# Side-chain swaps in a minibinder against a HicB antitoxin

The target is a bacterial HicB family antitoxin from a type II toxin-antitoxin system.

Target sequence: MRYKYTAKYTKIPSGYMGQIIEWQEVITEGKSLRECRFLLEDALNEMILAYQQQGKTIPLNDEDIIETLSIEVA

Starting binder sequence: MKEPLKKLKEELKEKFPELSEEEIDSFIYLPDEYFPEEFIKDLEEGEVTGEVVFKKNGSISLRIYTPNNIYVFKIPGEKKYKEDYIVKISFNLR

Predicted complex (target, then binder):
Amino acid sequence: MRYKYTAKYTKIPSGYMGQIIEWQEVITEGKSLRECRFLLEDALNEMILAYQQQGKTIPLNDEDIIETLSIEVA
Amino acid sequence: MKEPLKKLKEELKEKFPELSEEEIDSFIYLPDEYFPEEFIKDLEEGEVTGEVVFKKNGSISLRIYTPNNIYVFKIPGEKKYKEDYIVKISFNLR
Repeated sequence: MRYKYTAKYTKIPSGYMGQIIEWQEVITEGKSLRECRFLLEDALNEMILAYQQQGKTIPLNDEDIIETLSIEVA
Repeated sequence: MKEPLKKLKEELKEKFPELSEEEIDSFIYLPDEYFPEEFIKDLEEGEVTGEVVFKKNGSISLRIYTPNNIYVFKIPGEKKYKEDYIVKISFNLR
């Protein structure tokens, strides 16, 4: 089963902050976007394992449709 | 700084001398909009335990277990380790 999560990256003075929108308790920091994405995926795996060890239900984003719209303003 | 985060910093400094101030600050000086809304309240409720995980890839995780939730904060570390290594801890944050 494949889990789908939405990552949000925010530029900060030390690089980038990353957070999972559907699972806000998963947070990381990286010096570049590439590093931040790698560490966020790693932290997400850590959280999934922690939930499984406690017998908790893994949160899923199965009710929302998320998309990005591009628009030009004249 | 909110009082539970101040105590968290003090506990991390005392119990993990191998962590630099910069590494500890990365865990606790997140912008307010990134903290889950319940995080501070969770730190003030009941027993708070945690784990600091040092990964072979050099990253460091702070896992915080409250009665209500699990939080995972992960940062790039300053050095790499020969193998993954976990230190379990009880926090005195009240």

All structures and outcomes here are computed predictions, and none has been tested experimentally.

1. I70E is predicted to be strongly deleterious. In the starting design, our first incumbent, Ile70 sits on the binder's third strand and packs against the target's helical residues Met47, Ala50, Tyr51 and Gln54. With glutamate there, the binder cannot be placed reliably. The likely problem is a charge pressed against a largely nonpolar surface, where it gives up water and gets little in return.

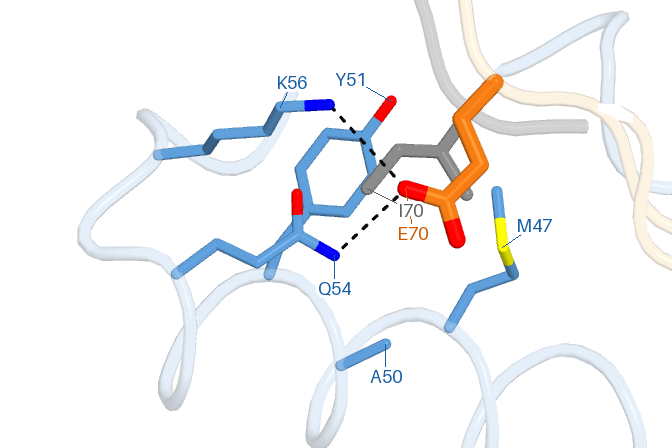
I70E beside target Met47, Ala50, Tyr51, Gln54 and Lys56, with the old side chain gray, the new one orange and target residues blue. In every panel, a dashed line is a polar contact in that particular model; only those that persist from model to model count as bonds in the text.

2. The swap K55Y is predicted to be neutral. Lys55, on the binder's first strand, only grazes the target's Asp42, whereas tyrosine lies against the target's Glu46 and hydrogen-bonds to it. Meanwhile binder Lys74 loses its salt bridge to Asp42, and binder Tyr34 its backbone hydrogen bond to target Gln19. Gains and losses may simply cancel, and the incumbent stays.

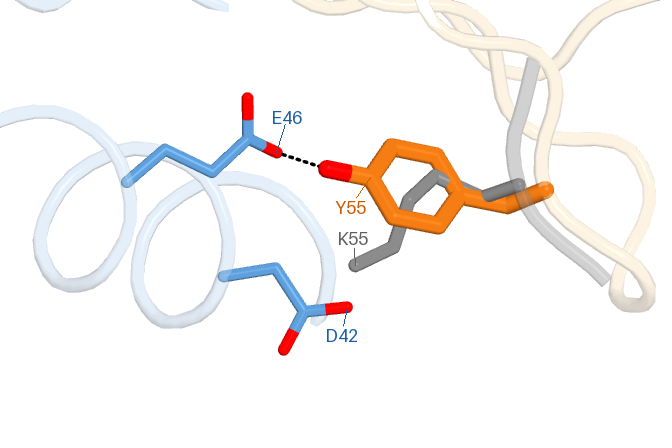
K55Y with target Asp42 and Glu46.

3. K74I is predicted to impair binding. The backbone of the binder's Lys74, on the third strand, pairs with target Ile27 and Glu29 and also bonds to Thr28. Its side chain runs along the target's Leu39, Asp42 and Ala43 and forms salt bridges with Asp42 and Glu46. Isoleucine keeps the pairing and the packing but loses the salt bridges and the Thr28 bond. Binder Lys55 takes over both acids, apparently without making up the loss, so Lys74 is retained.

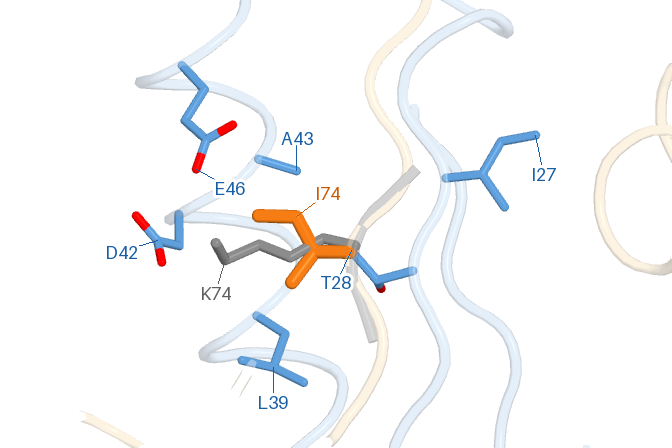
K74I among target Ile27, Thr28, Leu39, Asp42, Ala43 and Glu46.

4. For P76R, the predicted effect is neutral. The binder's Pro76, farther along the same strand, rests on target Glu29, Gly30, Glu35 and Leu39. Arginine keeps Glu35 and Leu39 and adds a salt bridge to Glu35, but lets go of the other two, while binder Lys74 loses its bond to Thr28. An exposed ion pair seems worth no more than the proline's snug fit, and the swap is not kept.

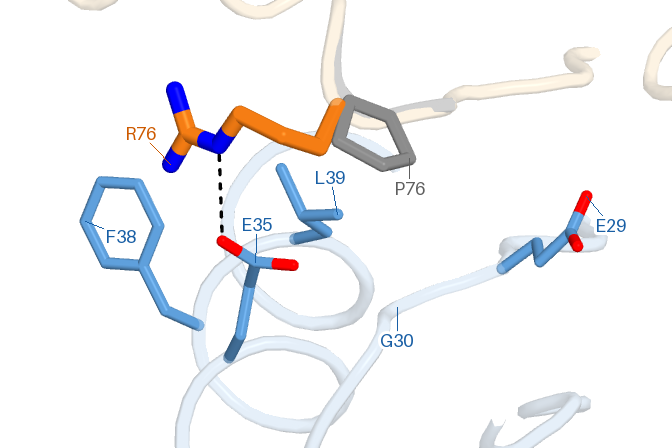
P76R near target Glu29, Gly30, Glu35, Phe38 and Leu39.

5. K74N is predicted to be deleterious. Asparagine preserves the binder's backbone bonds here and hydrogen-bonds to target Asp42, but it is short and uncharged: the salt bridges go, and of the packing only Ala43 remains. Binder Lys55 again engages Asp42 and Glu46, while binder Ser61 loses its bond to Glu46. As in round 3, the strand pairing survives, which suggests that the lysine side chain itself matters. The incumbent stands.

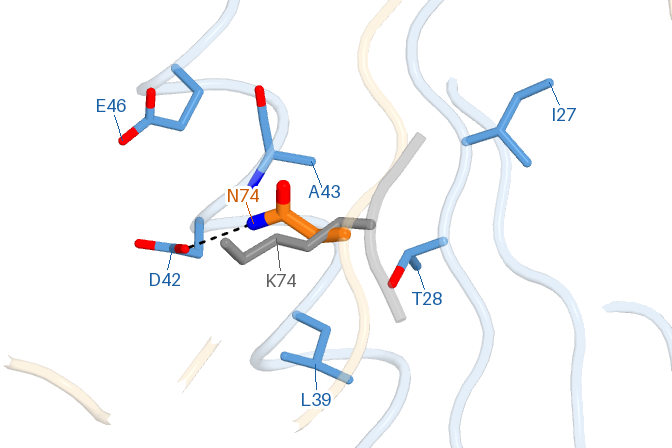
K74N with target Ile27, Thr28, Leu39, Asp42, Ala43 and Glu46.

6. With N69W, binding is predicted to be severely impaired. Asn69, near the start of the binder's third strand, packs against the target's Glu25 and donates a hydrogen bond to it. The tryptophan variant yields no trustworthy complex and is dropped. A large ring may be hard to fit beside the Ile70 contact, though without a dependable structure that remains a guess.

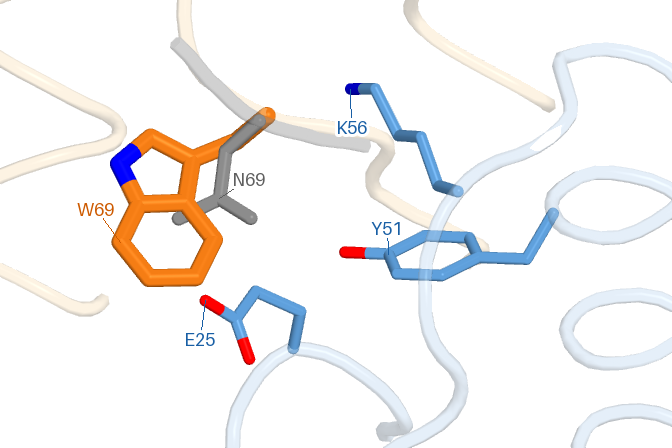
N69W beside target Glu25, Tyr51 and Lys56.

7. K74R is predicted to be strongly deleterious. Arginine retains the positive charge that lysine offers the target's Asp42 and Glu46, yet no convincing binding mode emerges. Charge alone is evidently insufficient. Perhaps the broad, flat guanidinium group cannot fit where lysine's slim chain and small amino tip do. Lysine stays.

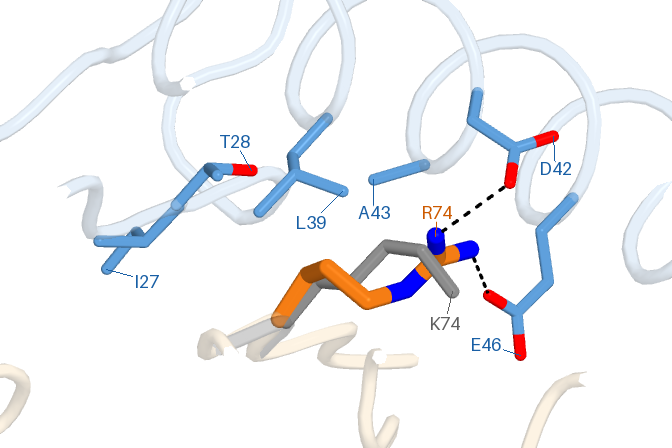
K74R and the surrounding target residues Ile27, Thr28, Leu39, Asp42, Ala43 and Glu46.

8. The swap L30D is predicted to impair binding. Leu30, on the binder's second helix, covers Met17 and Ile27 on the target's strands. Aspartate makes no lasting contact with the target. Being short and charged, it is a poor partner for those greasy side chains, and the lost hydrophobic packing probably explains the result. The incumbent keeps its leucine.

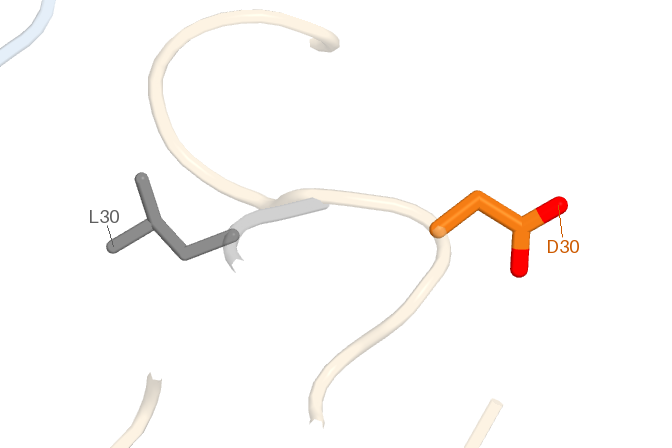
L30D, with the old binder superimposed on the new pose and no target residue near enough to draw.

9. R63Y is predicted to be deleterious. From the binder's second strand, Arg63 forms a salt bridge with target Glu46, which tyrosine reduces to a hydrogen bond. Binder Lys55 picks up a salt bridge to that acid, but the third strand's packing shifts: Ile70 loses target Ala50, and Val72 trades Ala43 for Val26. Either the weaker link to Glu46 or the disturbed packing could be responsible, and Arg63 remains.

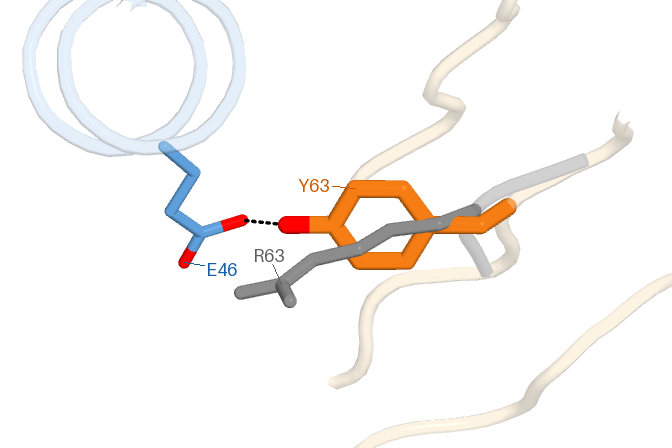
R63Y with target Glu46.

10. K74F is predicted to impair binding severely. Phenylalanine brings a rigid, uncharged ring to the spot where the binder's lysine meets the target's Asp42 and Glu46, and the complex can no longer be modelled with confidence. The smaller isoleucine and asparagine are harmful but allow docking, whereas arginine and phenylalanine do not. I infer a narrow site that favors both a slender shape and a positive tip. The incumbent is unchanged.

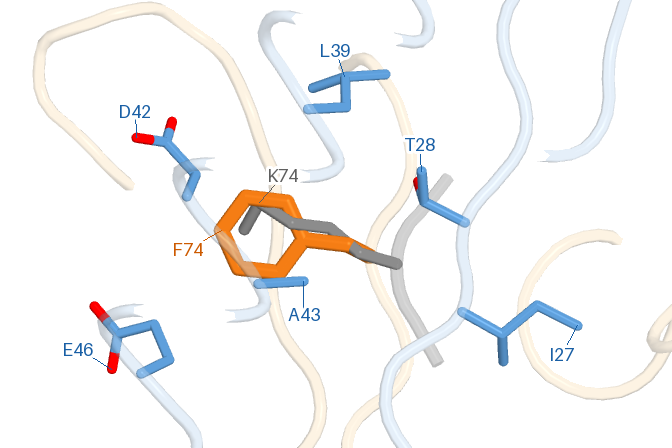
K74F among target Ile27, Thr28, Leu39, Asp42, Ala43 and Glu46.

11. Y34H is predicted to be neutral. Tyr34, on the binder's second helix, lies across target Thr10, Met17 and Gln19, with a hydrogen bond to Thr10 and a backbone bond to Gln19. Histidine retains only the Met17 packing, and binder Asn69 also parts from target Glu25. That so much can go at no clear cost suggests these contacts contribute little. The swap is not adopted.

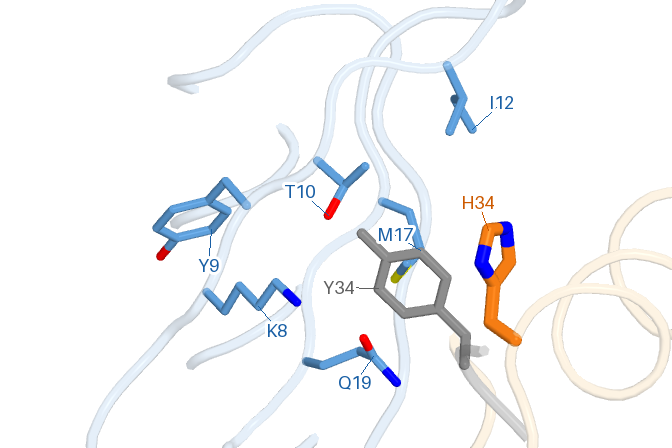
Y34H near target Lys8, Tyr9, Thr10, Ile12, Met17 and Gln19.

12. N57D is predicted to improve binding. Asn57, in a binder loop, just brushes the target's Phe38 and Asp42. Aspartate puts a negative charge close to Asp42, which would ordinarily be unfavorable, and binder Tyr34 loses its backbone bond to Gln19. The contacts do not explain the gain; an effect on the loop's own shape is possible but unproven. The Asp57 design becomes the incumbent.

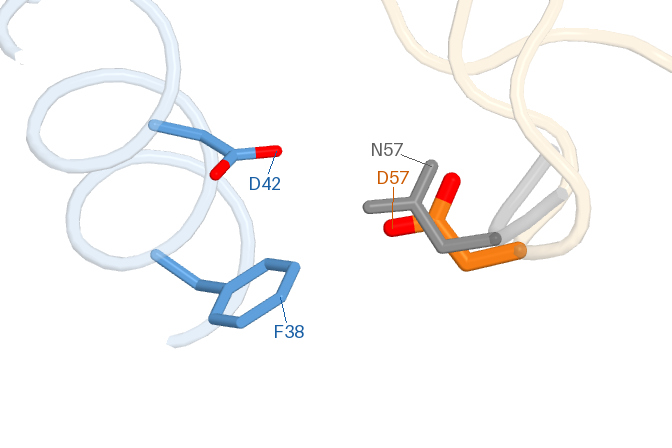
N57D beside target Phe38 and Asp42.

13. On the new incumbent, F91L is predicted to be neutral. The position lies in a loop near the binder's C-terminus, and neither phenylalanine nor leucine makes sustained contact with the target. Binder Asn69 loses its hydrogen bond to target Glu25 without evident penalty, again suggesting that this bond is dispensable. Phe91 stays.

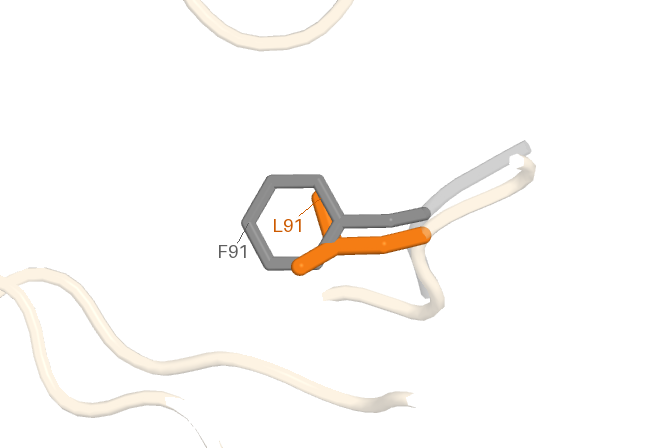
F91L, with no target residue close enough to show.

14. F35G is predicted to be beneficial. Phe35, in the loop after the binder's second helix, packs against target Gln24, Glu25 and Ile27, whereas glycine only skims Gln19 and Ile27. Its neighbors, however, gain: binder Leu30 now packs on target Glu29, Pro36 settles against Gln24, and Tyr34 recovers its backbone bond to Gln19. Removing the ring, or giving the backbone more freedom, may let this stretch seat better. Gly35 joins Asp57 in the incumbent.

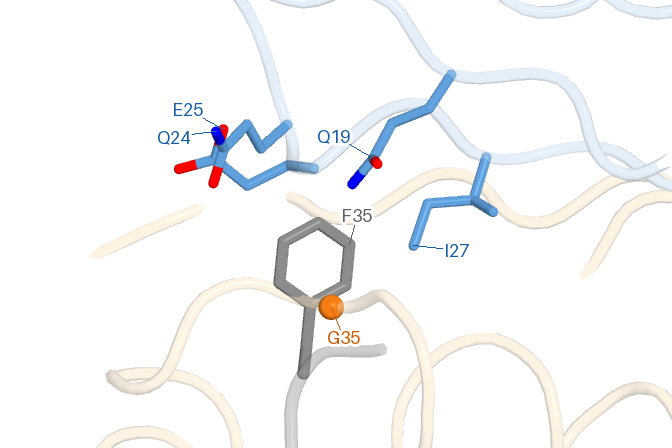
F35G with target Gln19, Gln24, Glu25 and Ile27.

15. The predicted effect of E14K is neutral. This position on the binder's first helix does not engage the target with either side chain. Although the target's binding face is rich in acids, a charge reversal away from it seems to offer nothing, and the incumbent keeps Glu14.

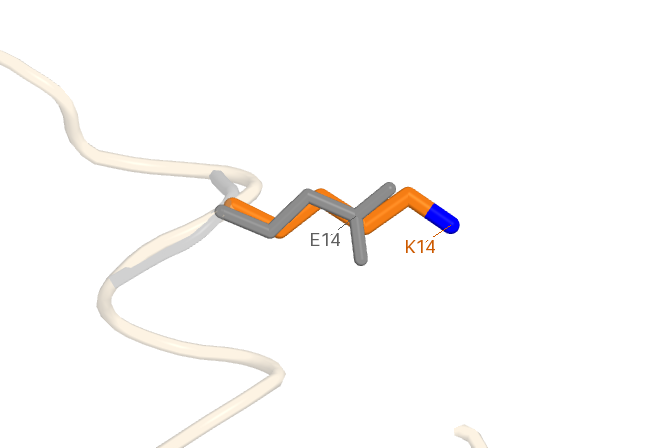
E14K, with no target residue within drawing range.

16. I70H is predicted to be strongly deleterious. Histidine still packs against the target's Met47, Tyr51 and Gln54 and even adds a hydrogen bond to Gln54, but it loses Ala50. A flat, polar ring presumably fills this surface less well than a branched hydrocarbon does. Together with round 1, this points to nonpolar fit as the requirement, for which an extra hydrogen bond is no substitute. Ile70 is retained.

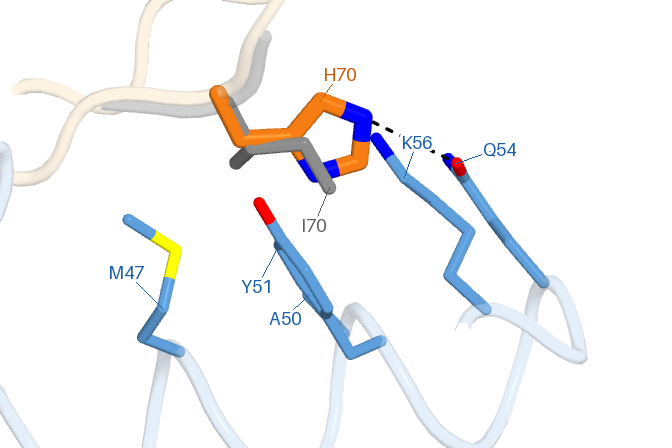
I70H against target Met47, Ala50, Tyr51, Gln54 and Lys56.

17. S90A is predicted to leave binding essentially unchanged. Ser90 belongs to the binder's fourth strand and has no stable contact with the target, nor does the alanine. Removing the hydroxyl thus alters nothing evident at the interface, and the incumbent stands.

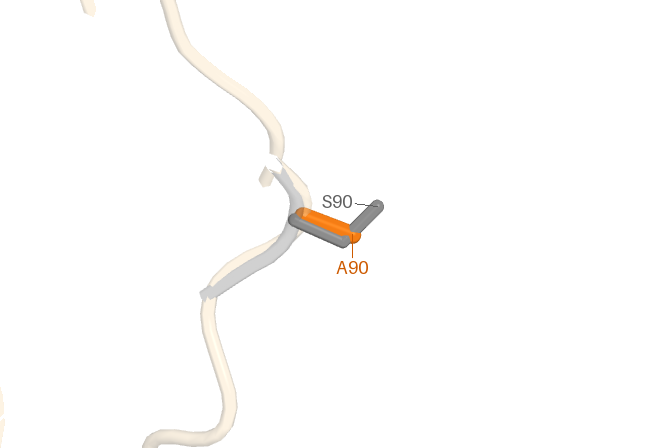
S90A, with no target residue near enough to include.

18. F91L, now tried with Gly35 present, is predicted to be neutral. As in round 13, both side chains stay clear of the target. The binder appears to tolerate either hydrophobic residue in this loop, and phenylalanine is kept.

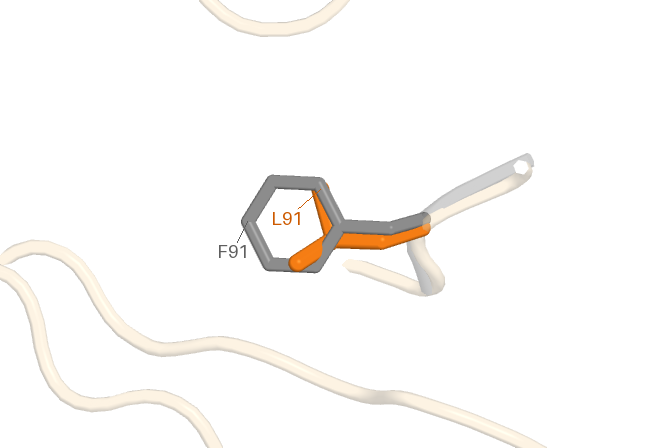
F91L, with no target residue close enough to be drawn.

19. Y34W is predicted to be neutral. In the incumbent, the binder's Tyr34 packs on target Met17 and makes the backbone bond to Gln19. Tryptophan keeps both and extends onto Thr10 and Ile12, to no clear advantage. Since histidine shrinks this footprint and tryptophan enlarges it with the same outcome, ring size seems to matter little here. Tyr34 remains.

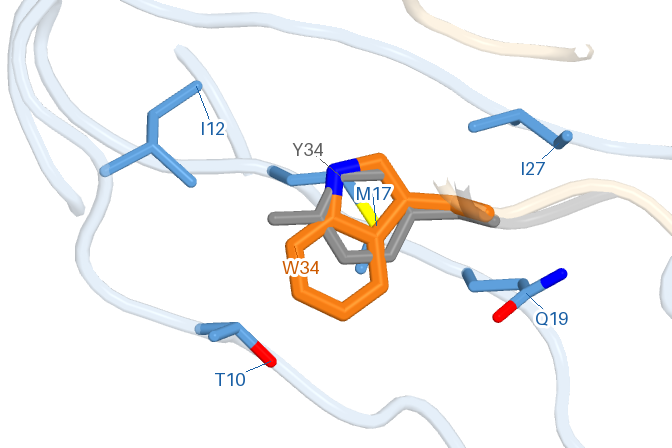
Y34W with target Thr10, Ile12, Met17, Gln19 and Ile27.

The best design is the incumbent from round 14, which carries N57D and F35G. It is predicted to bind far better than the starting design, and its interface is modelled with confidence.

Final binder sequence: MKEPLKKLKEELKEKFPELSEEEIDSFIYLPDEYGPEEFIKDLEEGEVTGEVVFKKDGSISLRIYTPNNIYVFKIPGEKKYKEDYIVKISFNLR

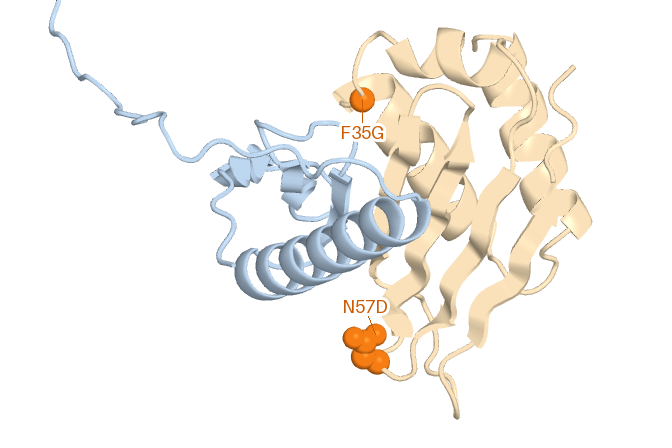
The whole final complex, with the target pale blue, the binder pale orange and the side chains that differ from the start as orange spheres.

The predictions favor a binder that lays a strand alongside the target's own, with the backbones of binder Val72 and Lys74 bonding to target Glu25, Ile27 and Glu29. The side chains of that strand appear to carry much of the interface. Position 70 favors a nonpolar residue such as isoleucine against target Met47, Ala50, Tyr51 and Gln54. Position 74 favors lysine over every alternative tried, probably because it can slip past Leu39 and Ala43 and still pair with Asp42 and Glu46. Around this core, the preferences are for arginine at binder position 63, facing Glu46, and hydrophobic leucine at 30, over Ile27.

At the margins, the predictions favor glycine over phenylalanine at binder position 35 and, for reasons the contacts leave open, aspartate over asparagine at 57. Position 34 accepts each aromatic ring tried, while the swaps at 55 and 76 add polar contacts without predicted benefit. The changes to avoid are polar or charged residues at 70, an acid at 30, tryptophan at 69, loss of the arginine at 63, and a bulkier or uncharged side chain at 74.